# Mutating a minibinder against an ArsR-type helix-turn-helix protein

The target is an HTH arsR-type domain-containing protein from Formimonas warabiya.

Target sequence: MFASLGNQTRLHVVEFLSRGPASVREIAEGVGIKQSITSQHLAVLQHAGITVCRREGQQHYYSLRGPRIVQILQLAEEFYELNRENLNHLWEGESE

Starting binder: SPSPRDQFAFMNALFVLLAGDASRSELREAARTSRSIIRSAERRGDKRMAEAARELYEGLEERLAQ

Structure prediction before any mutation:
Amino acid sequence: MFASLGNQTRLHVVEFLSRGPASVREIAEGVGIKQSITSQHLAVLQHAGITVCRREGQQHYYSLRGPRIVQILQLAEEFYELNRENLNHLWEGESE
Amino acid sequence: SPSPRDQFAFMNALFVLLAGDASRSELREAARTSRSIIRSAERRGDKRMAEAARELYEGLEERLAQ
Repeated sequence: MFASLGNQTRLHVVEFLSRGPASVREIAEGVGIKQSITSQHLAVLQHAGITVCRREGQQHYYSLRGPRIVQILQLAEEFYELNRENLNHLWEGESE
Repeated sequence: SPSPRDQFAFMNALFVLLAGDASRSELREAARTSRSIIRSAERRGDKRMAEAARELYEGLEERLAQ
């Protein structure tokens, strides 16, 4: 569902970060996009106040700003799963 | 449990919040949607949904205030 929307990649990045702090490289590999594109999404998210960046030595780690986003994401994931059958019907051949 | 309508509305409002370049019109509509979800959840006694929708509403309103 969200994969077909214009902002689905940023939602995927946020979902990945809900599991814990991660570097740009780890996010890019986890979401399946290039590091340069990952950095662009993270800049948008940080400017929007959704993520924070911490410098640990020479590494930059990103995390969600607080529990507010995590609670929202948990519900969104539940709703996505509840509607997956209907979404698969509408999208033909989308099943997972 | 929230209705399928409210489930989709919640996911859409979250998508708008995560879109850092959302227009003020999009933010305003998403905030209005979030309030409707809060009211519906409160009527059902769905405390978890009401709290999450309230946090979503507050995030959207914060962006509108900028």

Every structure and binding effect here is computed rather than measured.

## Leu18Lys and Glu55Asn

In the binder's first helix, Leu18 rests against target Leu11 and Ile50. In its third, Glu55 pairs with target Arg68 and touches Ile72. Predicted affinity for this variant falls sharply. No reliable complex emerges, plausibly because a charge enters a hydrophobic patch just as a salt bridge disappears.

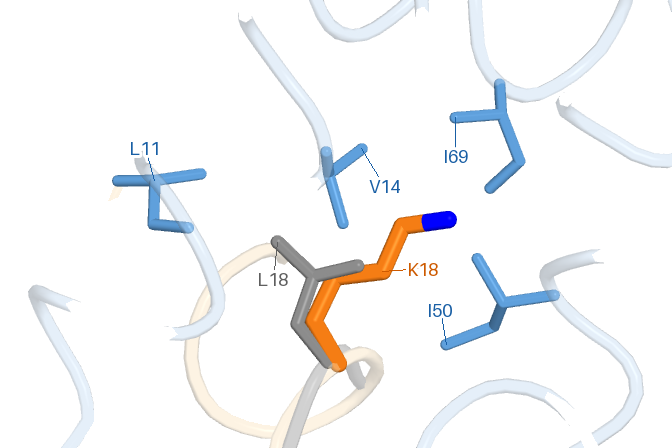
Leu18Lys overlaid on the parent complex near target Leu11, Val14, Ile50 and Ile69, with the old side chain gray, the new one orange and target residues blue. Only one of the repeated predictions is pictured each time, with dashes for its possible hydrogen bonds; some don't hold up in repeat predictions, and the text doesn't count them.

## Gln7Glu, Leu14Lys and Gly59Glu

Binder Gln7 lies on target Phe79 and hydrogen-bonds to Asn83, while Leu14 meets target Ile72 and Gly59 grazes target Arg68. Bearing these substitutions, the binder is predicted to bind far less strongly. Its placement becomes uncertain, and the cost of burying lysine at position 14 is one possible cause.

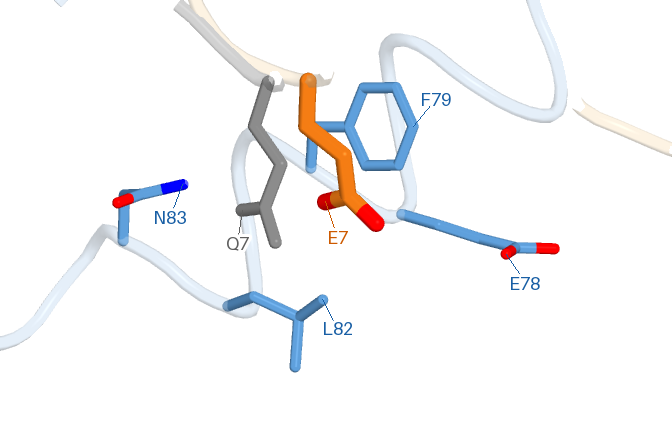
Gln7Glu overlaid on the parent complex, with target Glu78, Phe79, Leu82 and Asn83.

## Gln7Asn, Phe15Leu and Arg48Lys

Besides Gln7, this variant changes binder Phe15, which touches target Asn7, and Arg48, which contacts target Leu75 and Glu78. My read is a probable loss in predicted affinity. There is no dependable structure to inspect, but each replacement is smaller and may fall short of its partners.

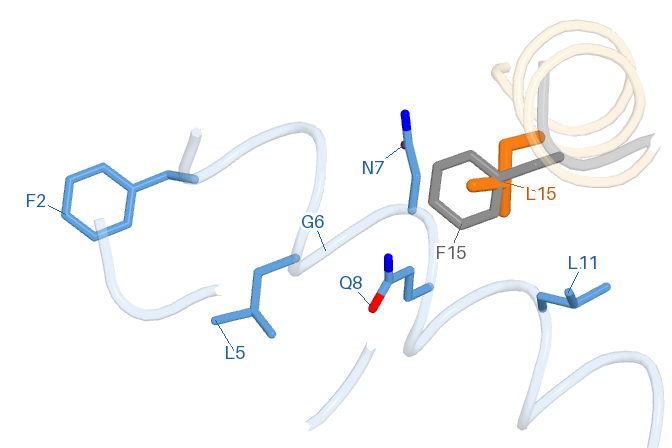
Phe15Leu, with target Phe2, Asn7, Gln8 and Leu11.

## Phe8Glu and Glu51Arg

Binder Phe8 sits against target Asn83 and Leu87, and Glu51 has no consistent partner. The predicted verdict is a greatly improved binder, and this becomes the parent sequence.

Glu8 only brushes target Met1 and Leu90, and Arg51 makes no lasting contact. Elsewhere, Arg48 leaves target Leu75, while Phe15 gains target Leu11, Leu18 gains Leu45 and Met49 gains Leu75. The binder may be seating better, though neither mutation can take sole credit.

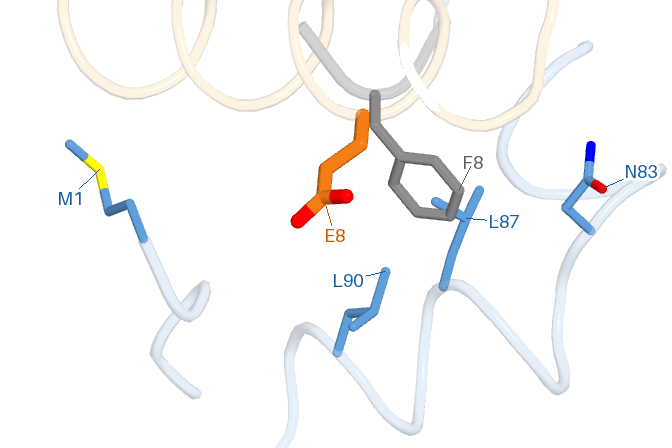
Phe8Glu, with target Met1, Asn83, Leu87 and Leu90.

## Glu8Lys and Ala19Lys

Binder Glu8 is peripheral, and Ala19, in the loop after the first helix, lightly touches target Arg10, Val44 and Ala48. This variant is expected to bind more weakly than the parent sequence. Contacts hardly change, so they explain little, although Lys19 could be repelled by target Arg10.

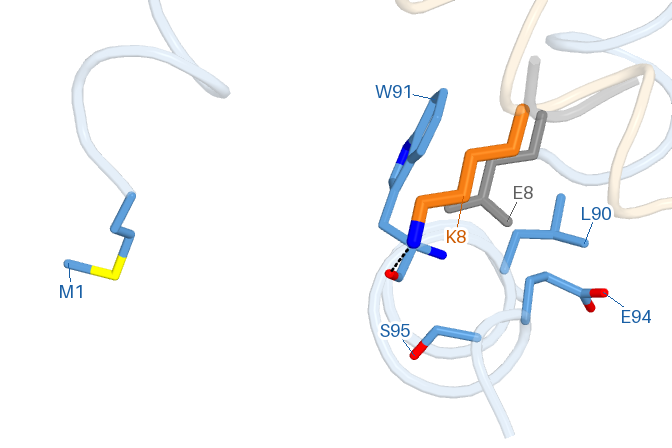
Glu8Lys, with target Met1, Leu90, Trp91 and Glu94.

## Asp21Glu and Glu58Asp

The binder's loop residue Asp21 has no regular partner, whereas Glu58 forms a salt bridge with target Arg68. Carrying these mutations, the modelled complex appears much less stable.

Neither new residue engages the target, and the shorter Asp58 presumably cannot reach Arg68. Binder Arg48 regains target Leu75, but Phe10 loses target Ala76 and Leu18 loses Val14 and Leu45.

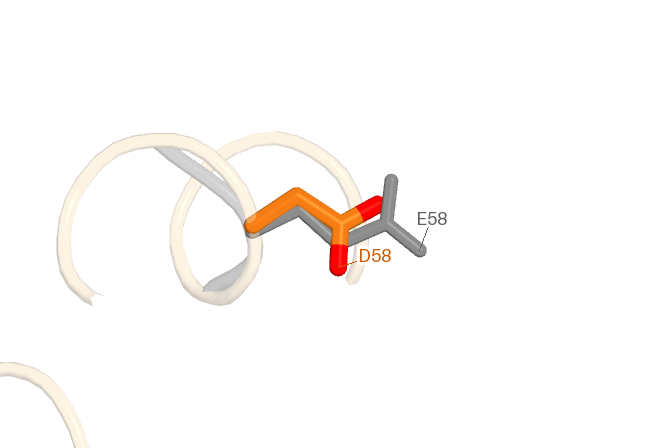
Glu58Asp, with the parent binder overlaid on the variant's pose and no target residue near enough to draw.

## Met11Trp and Glu62Lys

Binder Met11 nestles against target Ala76, Phe79 and Trp91, and Glu62 also pairs with target Arg68. Predicted affinity drops steeply. No convincing binding mode remains. I suspect the charge reversal facing Arg68, but the tryptophan's effect cannot be separated from it.

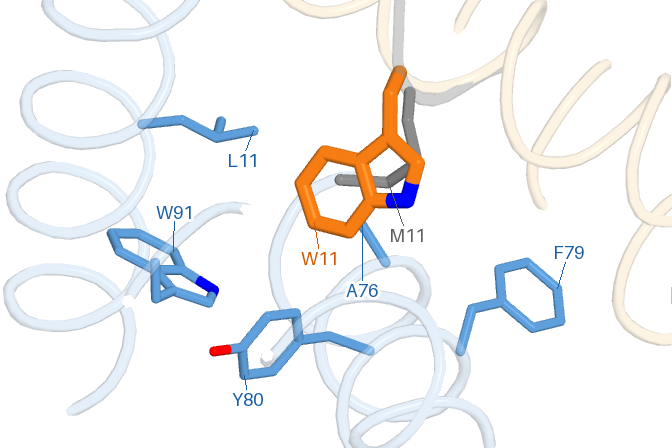
Met11Trp, with target Leu11, Ala76, Phe79, Tyr80 and Trp91.

## Pro4Glu, Met11Leu and Leu60His

Binder Pro4 and Leu60 make no sustained target contact, while Met11 lies by target Ala76, Phe79 and Trp91. With these substitutions, the binder is predicted to bind more strongly, and all three carry forward.

Glu4 and His60 stay off the interface, and binder Leu11 turns to target Asn83 and Leu87. Binder Leu14 trades target Ile72 for Leu11, Phe15 gains target Gln8, and the Gly20 backbone hydrogen-bonds to target His47. Pro2 and Phe10 give up target Phe79 and Leu75, respectively. The first helix seems to resettle favorably, though the responsible mutation is unclear.

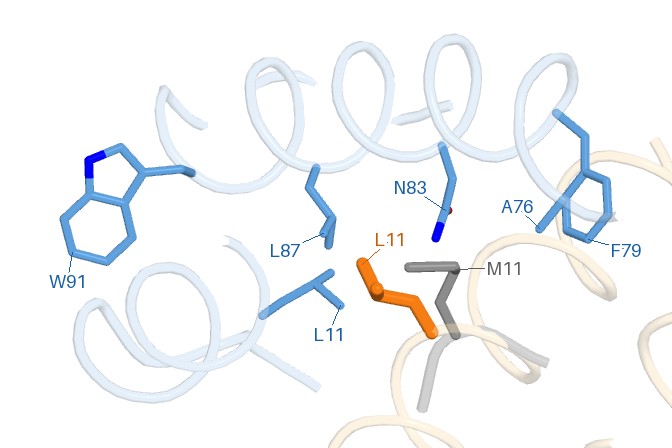
Met11Leu, with target Ala76, Phe79, Asn83, Leu87 and Trp91.

## Gln7Val and Arg48Leu

Binder Gln7 contacts target Phe79 and Asn83, with a backbone hydrogen bond to the latter. Arg48 lies on target Leu75 and hydrogen-bonds to the backbone of Gln74 and Leu75. I read the prediction as a likely loss in affinity.

Val7 keeps only target Phe79, Leu48 moves to Glu78 and Phe79, and binder Leu11 loses Asn83. The new hydrophobic contacts apparently do not repay what is lost.

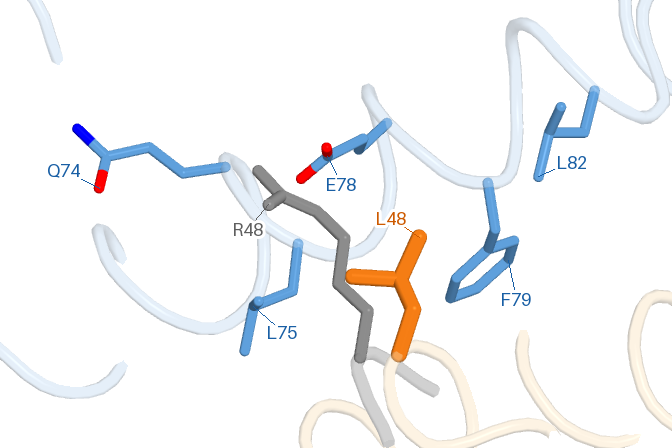
Arg48Leu, with target Gln74, Leu75, Glu78 and Phe79.

## Ala19Val and Arg51Ile

Binder Ala19 skims target Arg10, Val44 and Ala48, and Arg51 now leans on target Leu75. The computed verdict is a badly impaired binder. No trustworthy complex forms. Beta-branching might crowd the loop at position 19 or weaken the helix at 51.

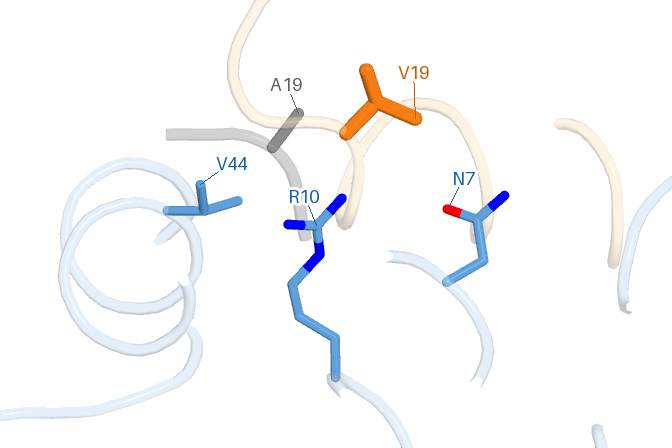
Ala19Val, with target Asn7, Arg10 and Val44.

## Phe10Met, Glu55Ser and Glu62Lys

Binder Phe10 covers target Ile72, Ala76 and Phe79. Glu55 and Glu62 both pair with target Arg68, and Glu55 also touches Ile72. This variant is predicted to bind far more weakly than the parent sequence. Its orientation is unresolved, probably because it sacrifices both aromatic packing and charge complementarity.

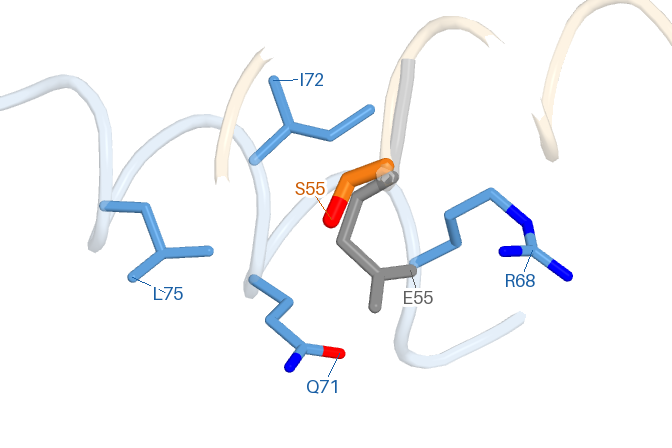
Glu55Ser overlaid on the parent complex, with target Arg68, Gln71, Ile72 and Leu75.

## Glu8Tyr, Leu11Trp and Arg48Val

Binder Glu8 grazes target Met1 and Asn83, Leu11 meets target Asn83 and Leu87, and Arg48 holds target Gln74 and Leu75. The modelled complex appears about as stable as before, and the parent sequence stays.

Tyr8 reaches target Met1 and Glu94, and Trp11 spreads across target Leu11, Ala76, Tyr80, Leu82 and Leu90. Val48 touches target Leu75 and Glu78 without hydrogen bonds, a loss the added packing may offset. Tryptophan can evidently fit at position 11, which adds to the suspicion of Glu62Lys earlier.

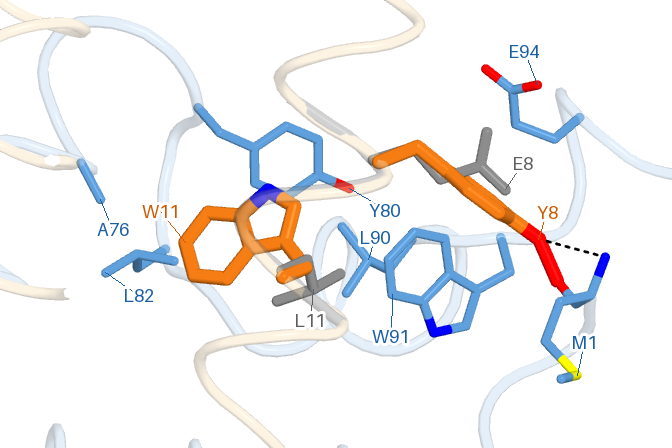
Leu11Trp and Glu8Tyr, with target Met1, Ala76, Tyr80, Leu90 and Glu94.

## Phe10Leu and Asn12Lys

Binder Phe10 spans target Ile72, Ala76 and Phe79, and Asn12 touches target Met1. Predicted affinity goes down substantially. The binder finds no well-defined position. Leucine may underfill the ring's site, though Lys12 could contribute.

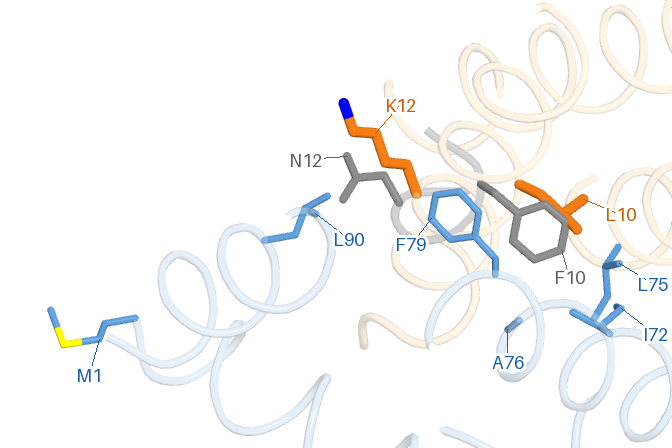
Phe10Leu and Asn12Lys, with target Met1, Ile72, Ala76 and Phe79.

## Gln7Glu and Leu11Met

Binder Gln7 and Leu11 both touch target Asn83, with Gln7 also on Phe79 and Leu11 on Leu87. So substituted, the binder is expected to bind less strongly.

Glu7 retains only target Phe79, Met11 shifts to Tyr80, and binder Leu14 loses target Leu11. Letting go of Asn83 may be part of the cost.

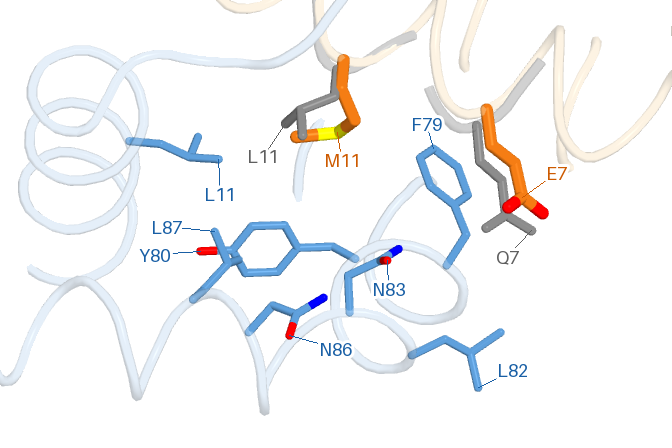
Leu11Met and Gln7Glu, with target Phe79, Tyr80, Asn83 and Leu87.

## Glu4Arg and Leu18Phe

Binder Glu4 has no steady partner. Leu18 fits among target Leu11, Val14, Leu45 and Ile50, and makes a backbone hydrogen bond to Arg10. My reading is a large predicted loss in affinity.

Arg4 hydrogen-bonds to target Asn83, but Phe18 keeps only target Leu11 and Ile50, and binder Gly20 loses its bond to His47. The ring is probably too bulky to seat in this pocket.

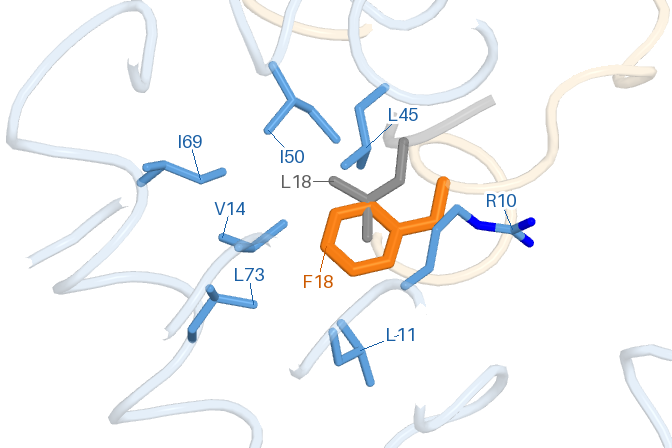
Leu18Phe, with target Arg10, Leu11, Val14, Leu45 and Ile50.

## Gln7Leu and Phe15Leu

Binder Gln7 engages target Phe79 and Asn83, while Phe15 lies across target Ala3, Asn7, Gln8 and Leu11. The predicted verdict is a severely impaired binder. The complex cannot be modelled with confidence, perhaps because leucine supplies neither the amide at 7 nor the flat surface at 15.

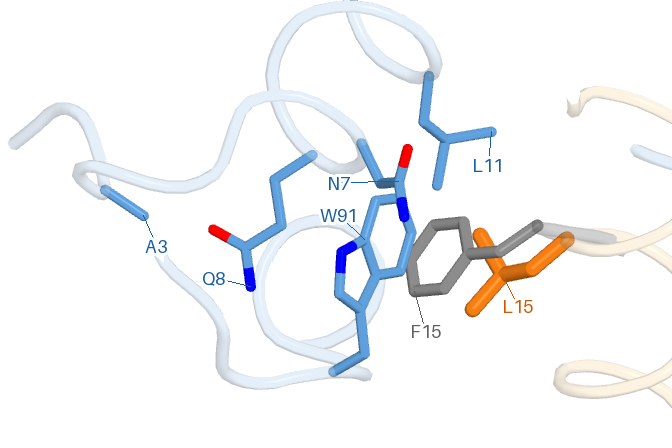
Phe15Leu, with target Ala3, Asn7, Gln8 and Leu11.

## Phe15Ile and Gly59Ala

Binder Phe15 covers the target's Ala3, Asn7, Gln8 and Leu11, and Gly59 just reaches target Arg68. This variant is computed to bind much more weakly than the parent sequence.

Ile15 touches only target Asn7 and Trp91, Ala59 brushes Arg68 and Ile72, and binder Arg48 loses its hydrogen bonds to the target backbone. Again the missing ring is a likely cause, although the added methyl at 59 could also displace the third helix.

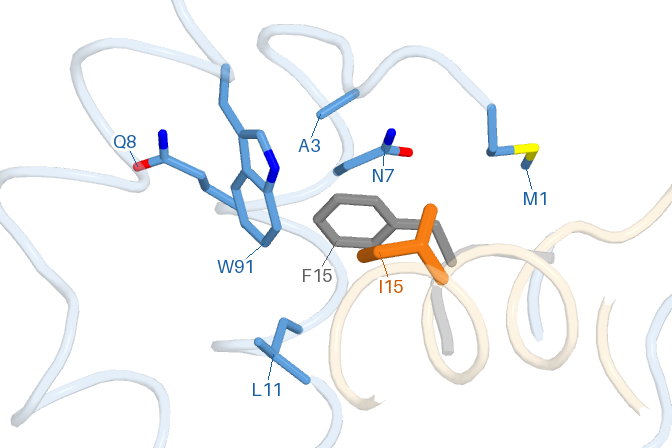
Phe15Ile, with target Ala3, Asn7, Gln8, Leu11 and Trp91.

## Ala19Asp and Glu61Arg

Binder Ala19 sits lightly against target Arg10, Val44 and Ala48, and Glu61 has no persistent contact. Carrying these mutations, the predicted complex appears more stable, and both are kept.

Asp19 has the same light contacts, and Arg61 stays free. Binder Gly20 gains a backbone-to-backbone hydrogen bond with target Val44, while Phe15 loses target Ala3. Aspartate may suit the nearby target Arg10, but no salt bridge is seen and Arg61 may share the credit.

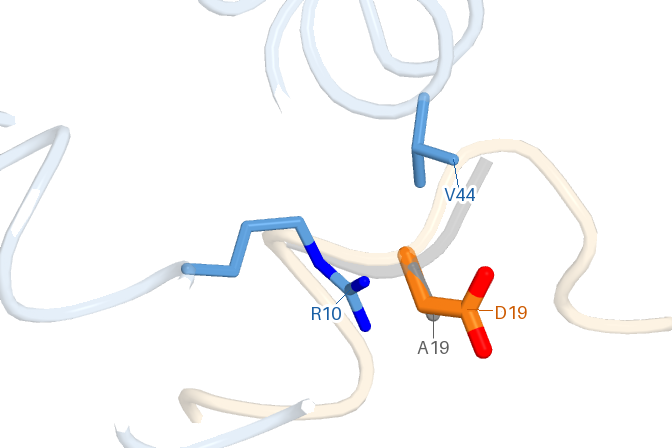
Ala19Asp, with target Arg10 and Val44.

## What this target wants from a binder

The best design carries Pro4Glu, Phe8Glu, Met11Leu, Ala19Asp, Glu51Arg, Leu60His and Glu61Arg. It is predicted to bind far better than the starting binder, with a confidently modelled interface.

Final binder: SPSERDQEAFLNALFVLLDGDASRSELREAARTSRSIIRSAERRGDKRMARAARELYEGHRERLAQ

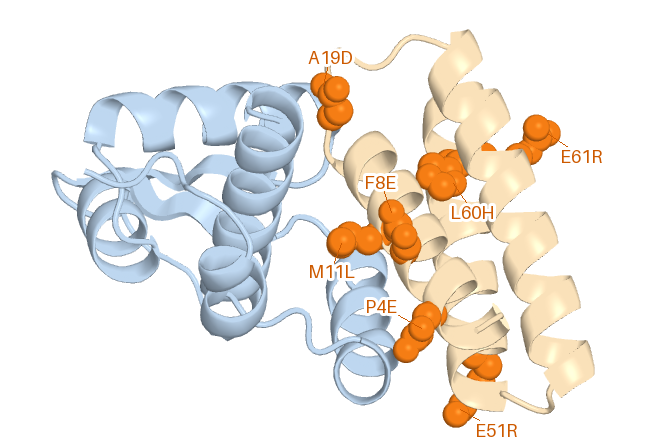
The final complex, with the target pale blue, the binder pale orange and side chains that differ from the start as orange spheres.

Mutations always came in groups, so individual preferences are inferences. On the binder's first helix, the predictions favor phenylalanine at 10 against target Ile72, Ala76 and Phe79, and at 15 against target Asn7, Gln8 and Leu11. They favor leucine at 14 beside target Leu11, leucine at 18 in the pocket lined by target Leu11, Val14, Leu45 and Ile50, and glutamine at 7 on target Phe79. Position 11 accepts more than one hydrophobic shape. In the loop, Asp19 is favored near target Arg10, with Gly20 bonding to the target's Val44 backbone.

On the third helix, the predictions favor glutamates at 55, 58 and 62 around target Arg68, and arginines at 48 and 51 along target Leu75. Binder Met49, Ala52, Leu56 and Arg63, never varied, complete the packing on target Phe79, Leu75, Ile72 and Ala48, respectively.

The predictions argue against lysine at the binder's hydrophobic positions, smaller side chains at 10 and 15, a ring at 18, lysine or valine at 19, and shortening or reversing the acids facing target Arg68. The predicted gains came from changes at the rim or away from the interface, with the central side chains left in place.